User: The target is a bacterial response regulator transcription factor.

Target sequence: MVTLRAAGEQSERQQGGNQALIEPLSERELEVLQLVAAGLSNREISERLFLALSTVKGHNRNIYDKLQVQRRTEAIARARELGIL

Starting antibody Fv, numbered sequentially along each chain (H: heavy, L: light; target residues have no prefix): VH: EVQLQESGPSLVKPSQTLSLTCSVTGDSITSNSWSWIRKFPGNKLEYMGYIDFRGNTYYHPSLKSRISITRDTSKNQYYLQLNSVTTEDTATYYCASGRDMVWGAGTTVTVSS VL: DIVLTQSPATLSVTPGDSVSLSCRASQSVDDQLHWYQQKSHESPRLLIKYADDLVSGIPSRFSGSGSGTDFTLSINSVETEDFGMYFCQQNYGSPDTFGGGTKLEIK

A model of the two together, with the target as the first chain:
Amino acid sequence: MVTLRAAGEQSERQQGGNQALIEPLSERELEVLQLVAAGLSNREISERLFLALSTVKGHNRNIYDKLQVQRRTEAIARARELGIL
Amino acid sequence: EVQLQESGPSLVKPSQTLSLTCSVTGDSITSNSWSWIRKFPGNKLEYMGYIDFRGNTYYHPSLKSRISITRDTSKNQYYLQLNSVTTEDTATYYCASGRDMVWGAGTTVTVSS
Amino acid sequence: DIVLTQSPATLSVTPGDSVSLSCRASQSVDDQLHWYQQKSHESPRLLIKYADDLVSGIPSRFSGSGSGTDFTLSINSVETEDFGMYFCQQNYGSPDTFGGGTKLEIK
């Protein structure tokens, strides 16, 4: 569990890294990316966030485009490099 | 718009090192990930590995002891080295972009005495 | 390695027929499954990415479906330029793998 203070610090780093992108990830795209990094399938993400599966897949496509990657592992690695994760 | 072209020898002797070059136009080598894929006689495709936009490499486990993928940002090129080849390495070799999933024309390499 | 099994190995059809090509993964690849076409003497061309996302410039008669382990490429009303090899690829698990291909040929 992240403490309230640690949660605030993580949120500031994530937003700073996100704003460094040419096209920043949306709030929903950030939520999806965090769950992807946690190892959830798209179906599990759709259930967790109460989204249609097609909506989750659309978010993934946008995340990959904005991070300029093709693979889940590349997306995770690039996001960690940028401080978004 | 991104275009890839393989170049290198068409014949390599067993136990030697296979060295191929991929020349890239329409994109910067540091702005994408770059792959090597080969097609064996009989139409079997094998993903050999890639180099990502930061220069980190990822290799097929069966090739890890003999493969090297590198890049030269000033020439906008990336390279395959495959050591200790055998006749089983005879294939058509392709370079490919990760973001665009575009392939080069391919180059056929025969490993023979 | 995640094994991708394509079936049938060869599919003989008449132009105008509608067909479905199967790709089955040995374990879930979620939706990280891509379809390529390779015609004689050409390099592979991406048709479908992420199971069902039709690539810009690819005719709408091509479509993809599936998730997890079972995937289908459909061609509605096959045209003469569609004959050739079709491969699936997964990039969910390391290493990336390809299916063995389906040859679409004229009956």

Model: All structures and binding outcomes here are computed predictions, and none is an experimental measurement.

User: Would L:S94D make the binder better?

Model: Probably, yes, and by a large predicted margin. L:S94 in CDR-L3 has no steady contact, whereas aspartate hydrogen-bonds to T73 and packs against it. A carboxylate is a good acceptor, which plausibly suits this threonine. This variant becomes the parent.

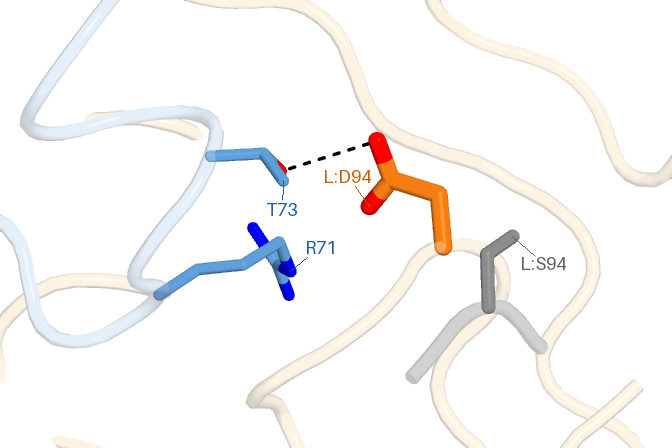
L:S94D near R71 and T73, with the old side chain gray, the new one orange and target residues blue. Dashes in these pictures mark polar contacts in a single prediction; a bond that most other predictions lack is treated as absent in the text.

User: What is your best estimate of how L:D53E/L:N91V/L:D94E affects binding?

Model: It weakens it, by this estimate. L:E53 in CDR-L2 gains a salt bridge with R61, and L:E94 still holds T73. But valine at L:91 in CDR-L3 gives up asparagine's hydrogen bond to the Q70 backbone and only grazes R71 and R72. That lost polar anchor may be the cost, though it is not isolated.

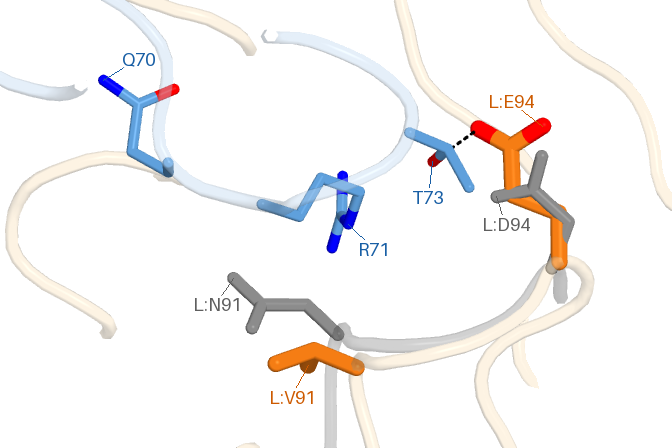
L:N91V and L:D94E with Q70, R71 and T73.

User: Does H:F53W/L:D31T/L:Y92S undermine what the parent does well?

Model: Yes, severely, in the prediction. L:Y92 in CDR-L3 packs on R72 and bonds to it through its backbone, while serine makes no steady contact. H:W53 in CDR-H2 keeps V69 and R78 but loses Q68, and L:T31 in CDR-L1 preserves the N42 and K57 contacts. Losing the ring against R72 seems the likeliest cause.

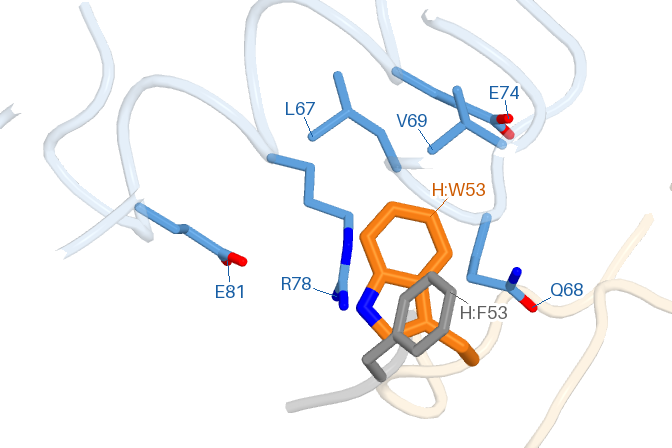
H:F53W among L67, Q68, V69, E74, R78 and E81.

User: Up, down, or flat: binding after H:D52Y/L:D94E?

Model: Down, as modelled. Tyrosine at H:52 in CDR-H2 removes a negative charge near E81, yet hardly reaches E74, A77 or E81. L:E94 keeps the T73 hydrogen bond without the packing, and other bonds to Q70 disappear. These losses may outweigh the relieved repulsion.

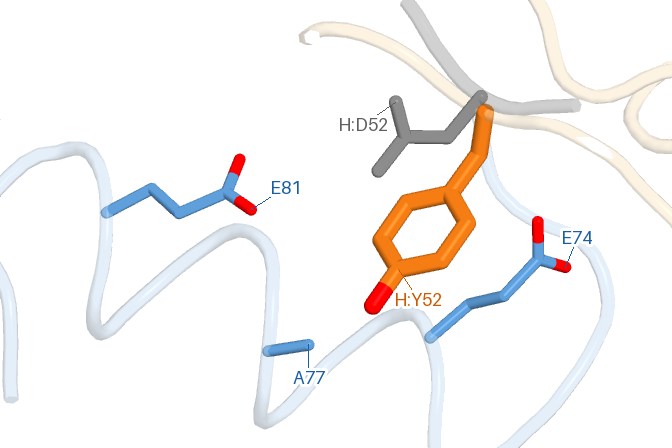
H:D52Y beside E74, A77 and E81.

User: Should H:R99N/L:D94Y be avoided?

Model: Yes, predicted binding drops sharply, and the binder shifts position. H:R99 in CDR-H3 packs on Q68 and makes a backbone hydrogen bond to Q70, whereas asparagine merely brushes D65. Tyrosine at L:94 loses T73 altogether. Either mutation could be responsible.

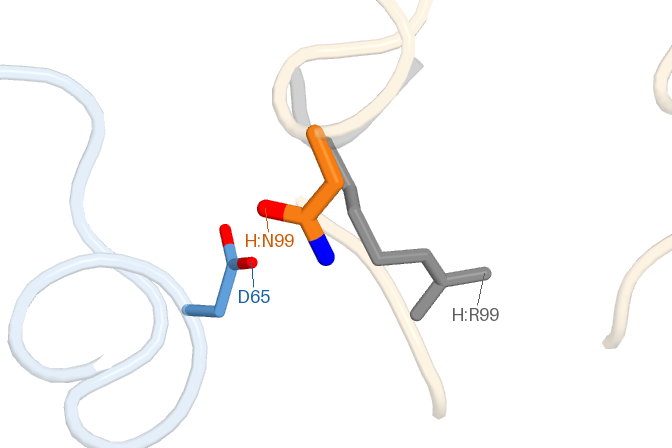
H:R99N near D65, with the old binder laid onto the new pose.

User: Would H:F53S/L:Q32S/L:V55Q improve the binder?

Model: Probably, yes; the prediction is better. H:S53 gives up phenylalanine's packing on Q68, V69 and R78, and L:S32 in CDR-L1 loses glutamine's bonds to Y64 and Q70. L:55 in CDR-L2 makes no steady contact either way. H:R54 now packs on R78, but the contacts do not explain the gain. This becomes the parent.

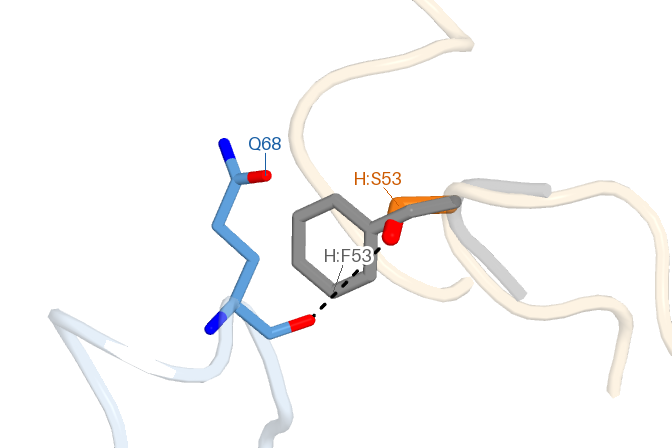
H:F53S near Q68, with the old binder laid onto the new pose.

User: Does L:Y50I/L:Y92P/L:D94E strengthen, weaken or preserve binding?

Model: It weakens it greatly, by this estimate, and no reliable binding arrangement emerges. In the parent, L:Y50 in CDR-L2 only skims Y64 and Q70, while L:Y92 holds R72 and L:D94 holds T73. Proline removes the ring and constrains the backbone, so it may disrupt CDR-L3.

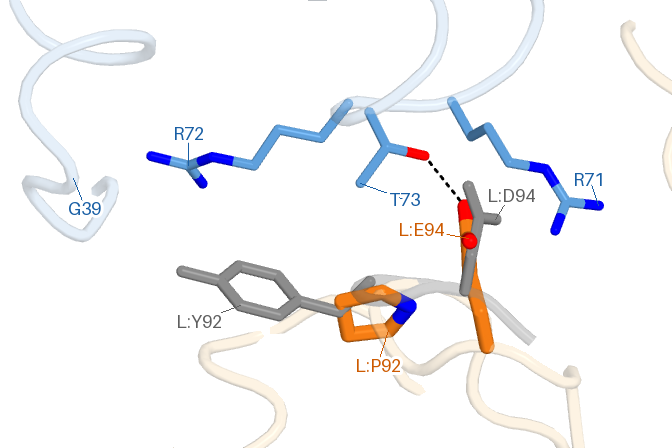
L:Y92P and L:D94E with G39, R71, R72 and T73.

User: Does H:R54S/H:G98A/H:R99D undercut the parent?

Model: Yes, badly; the model cannot place the binder with confidence. The parent's H:R54 in CDR-H2 packs on R78, while in CDR-H3, H:G98 grazes Q70 and H:R99 packs on it. Shortening both arginines and changing their charge could undo that fit, as could stiffening the glycine position.

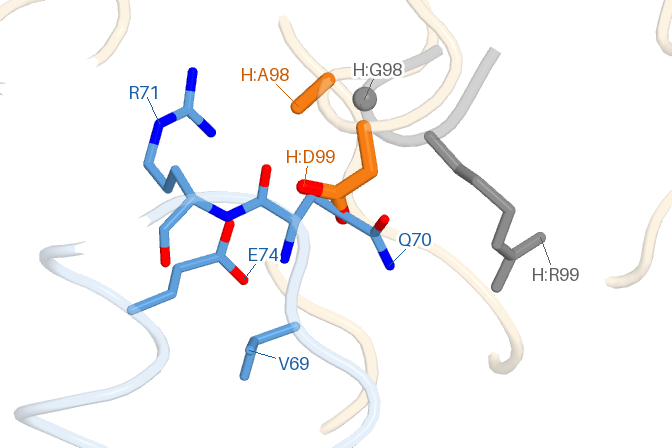
H:R99D and H:G98A near V69, Q70, R71 and E74, with the variant laid onto the earlier design's pose.

User: Is binding up, down, or flat after H:N32G/H:W34N?

Model: Up, in the prediction. Neither CDR-H1 position makes much contact before or after. Between them, however, H:S33 gains hydrogen bonds to Q70 and E74, and L:N91 regains its bond to the Q70 backbone. Smaller neighbors may let the loop settle against the target. This variant is the new parent.

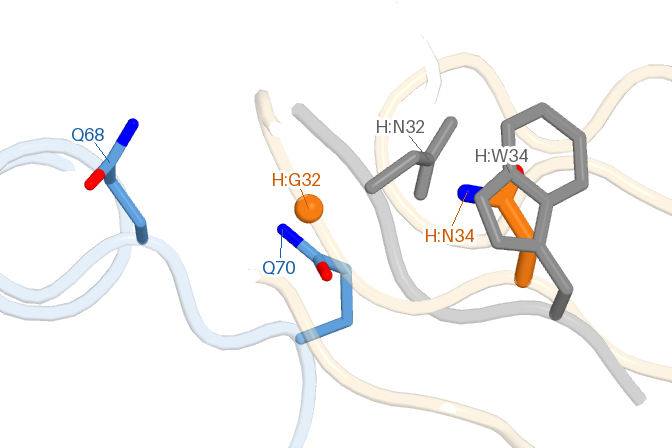
H:N32G and H:W34N near Q68 and Q70.

User: Should I avoid L:D96N?

Model: Yes, computed binding drops. L:D96 in CDR-L3 forms a salt bridge with R71, and asparagine offers only a hydrogen bond. The side chains are similar in size and nothing else is mutated, so the negative charge appears to matter.

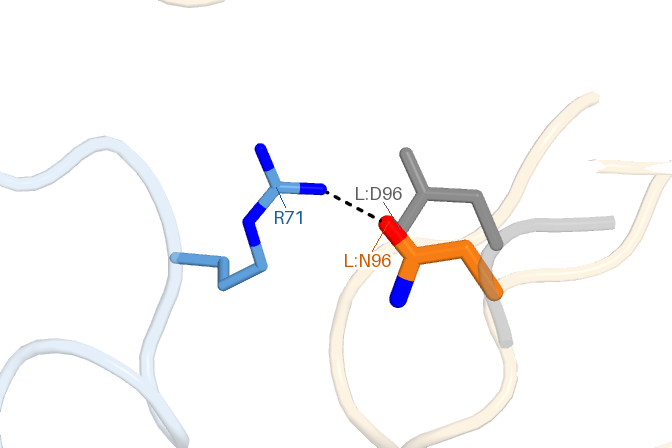
L:D96N facing R71.

User: Would H:S33Y/L:D31L/L:Y92E make a better binder?

Model: Probably not; it looks far worse, with no dependable modelled complex. The parent uses H:S33 for Q70 and E74, L:D31 for a hydrogen bond to N42 and a salt bridge with K57, and L:Y92 for R72. All change character at once, so blame cannot be assigned.

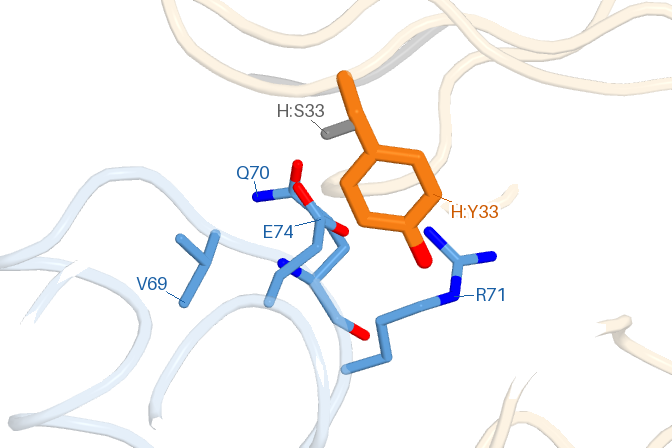
H:S33Y near V69, Q70, R71 and E74, with the variant laid onto the earlier design's pose.

User: What is your best estimate for H:Y50L?

Model: Binding weakens, by this estimate. H:Y50 in CDR-H2 packs on both R71 and E74, while leucine reaches only R71. Framework H:Y47 also loses its hydrogen bond to R71, although L:D94 gains a salt bridge there. The broad ring seems to fit this surface better.

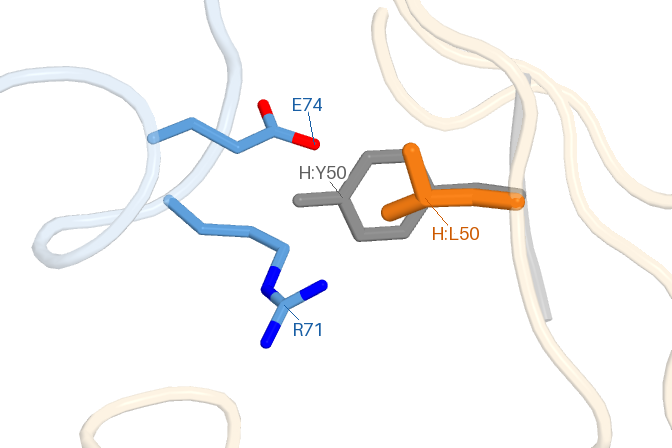
H:Y50L with R71 and E74.

User: Does H:Y50R/L:D96E undermine the parent's hold?

Model: Yes, it is predicted to. H:R50 forms a salt bridge with E74 but puts positive charge beside R71, which may offset the benefit. L:E96 keeps the R71 salt bridge. L:N91 also loses its Q70 bond, and L:D94 its packing on T73.

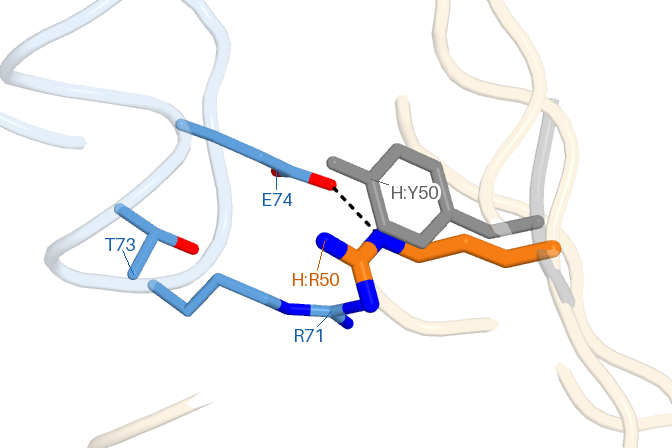
H:Y50R with R71, T73 and E74.

User: Up, down, or flat with H:G32R?

Model: Flat, as computed. Where glycine barely meets the target, arginine forms a salt bridge with D65, packs on Q68 and V69, and hydrogen-bonds to V69 and Q70. But H:S33 and H:R99 lose their Q70 contacts, so gains and losses may cancel. The parent stays.

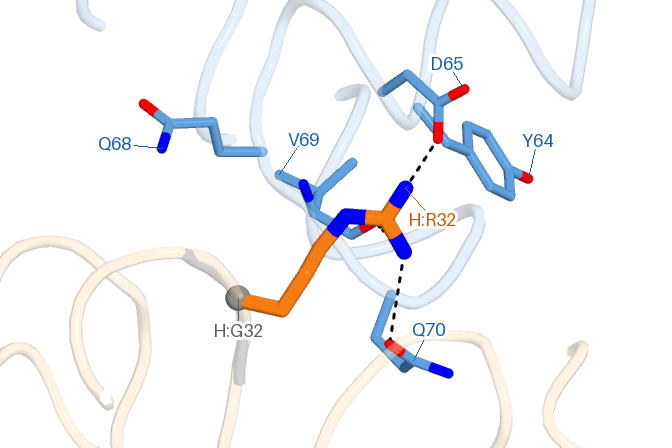
H:G32R among Y64, D65, Q68, V69 and Q70.

User: Is H:Y50I/H:N56L/L:D30S one to avoid?

Model: Yes, predicted binding falls steeply. Isoleucine at H:50 scarcely reaches R71 or E74, and H:Y47 again loses its R71 bond. H:L56 in CDR-H2 gives up only a faint E81 contact, and L:S30 in CDR-L1 still engages S41 and N42. The missing tyrosine is the leading suspect, given H:Y50L.

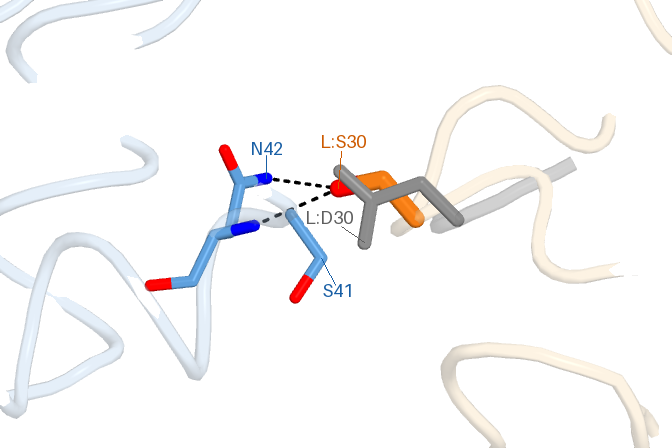
L:D30S beside S41 and N42.

User: Would H:S31Y/H:G32R/H:N56S make the binder better?

Model: Probably not; predicted binding looks unchanged. H:Y31 in CDR-H1 adds a backbone hydrogen bond to Q68, H:R32 again pairs with D65, and H:S56 drifts clear of E81. As with H:G32R alone, H:S33 and H:R99 let go of Q70. The parent is kept.

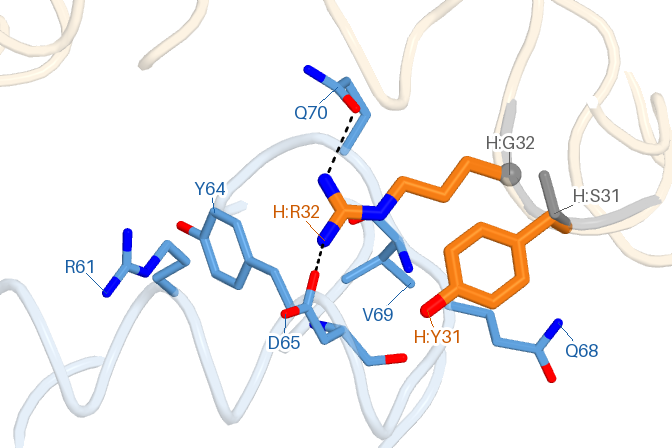
H:G32R and H:S31Y with R61, Y64, D65, Q68, V69 and Q70.

User: Would you estimate that H:G32P strengthens, weakens or preserves binding?

Model: Weakens, by this estimate. Like glycine, proline only grazes the target around Q68 and Q70. It costs the same Q70 contacts as arginine, plus the salt bridge from L:D31 to K57, and seems to offer too little in return.

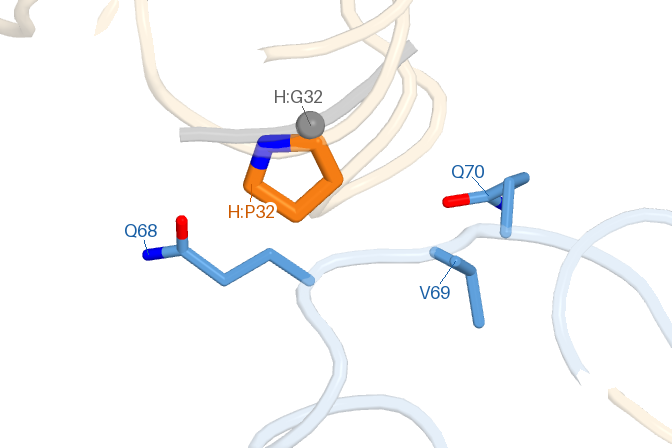
H:G32P near Q68, V69 and Q70.

User: Does H:S33Y/L:D31T undermine the parent?

Model: Yes, heavily, in the prediction. H:Y33 packs on Q70 and E74 in place of serine's hydrogen bonds. L:T31 keeps its N42 bond but cannot form the K57 salt bridge, and H:Y47 loses its bond to R71. Packing seems a poor substitute for these polar contacts, though neither mutation is isolated.

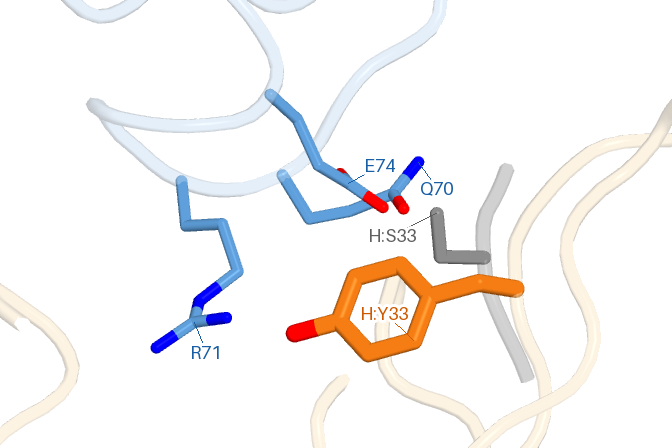
H:S33Y against Q70, R71 and E74.

User: Which design is best overall, and what does this target want?

Model: The best carries H:N32G/H:W34N/H:F53S/L:Q32S/L:V55Q/L:S94D and is predicted to bind far better than the start.

Final sequence: VH: EVQLQESGPSLVKPSQTLSLTCSVTGDSITSGSNSWIRKFPGNKLEYMGYIDSRGNTYYHPSLKSRISITRDTSKNQYYLQLNSVTTEDTATYYCASGRDMVWGAGTTVTVSS VL: DIVLTQSPATLSVTPGDSVSLSCRASQSVDDSLHWYQQKSHESPRLLIKYADDLQSGIPSRFSGSGSGTDFTLSINSVETEDFGMYFCQQNYGDPDTFGGGTKLEIK

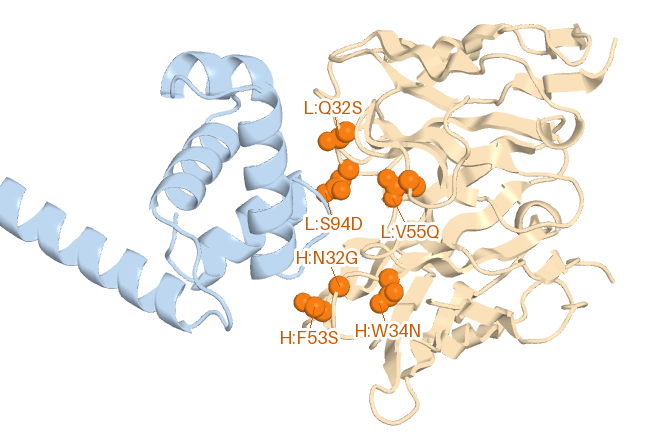
The final complex, with the target pale blue, the binder pale orange and side chains that differ from the start as orange spheres.

The predictions favor a grip on the stretch from Q70 to E74. Single mutations support aspartate at L:94 for T73, a negative charge at L:96 for R71, and tyrosine at H:50 across R71 and E74. Combined mutations suggest, less firmly, keeping L:Y92 against R72, polar L:N91 and small H:S33 for hydrogen bonds, and H:R99 on Q70. At the edges, L:D30 and L:D31 meet N42, L:D31 and L:D52 pair with K57, L:D53 with R61, and H:R54 with E81.

The predictions disfavor neutralizing L:D96, replacing H:Y50 or placing proline at H:32, and every variant that changes L:Y92 or H:S33 fares far worse. Extra contacts alone bring no assured benefit: arginine at H:32 adds them without a predicted gain, while both later improvements include smaller side chains around the core.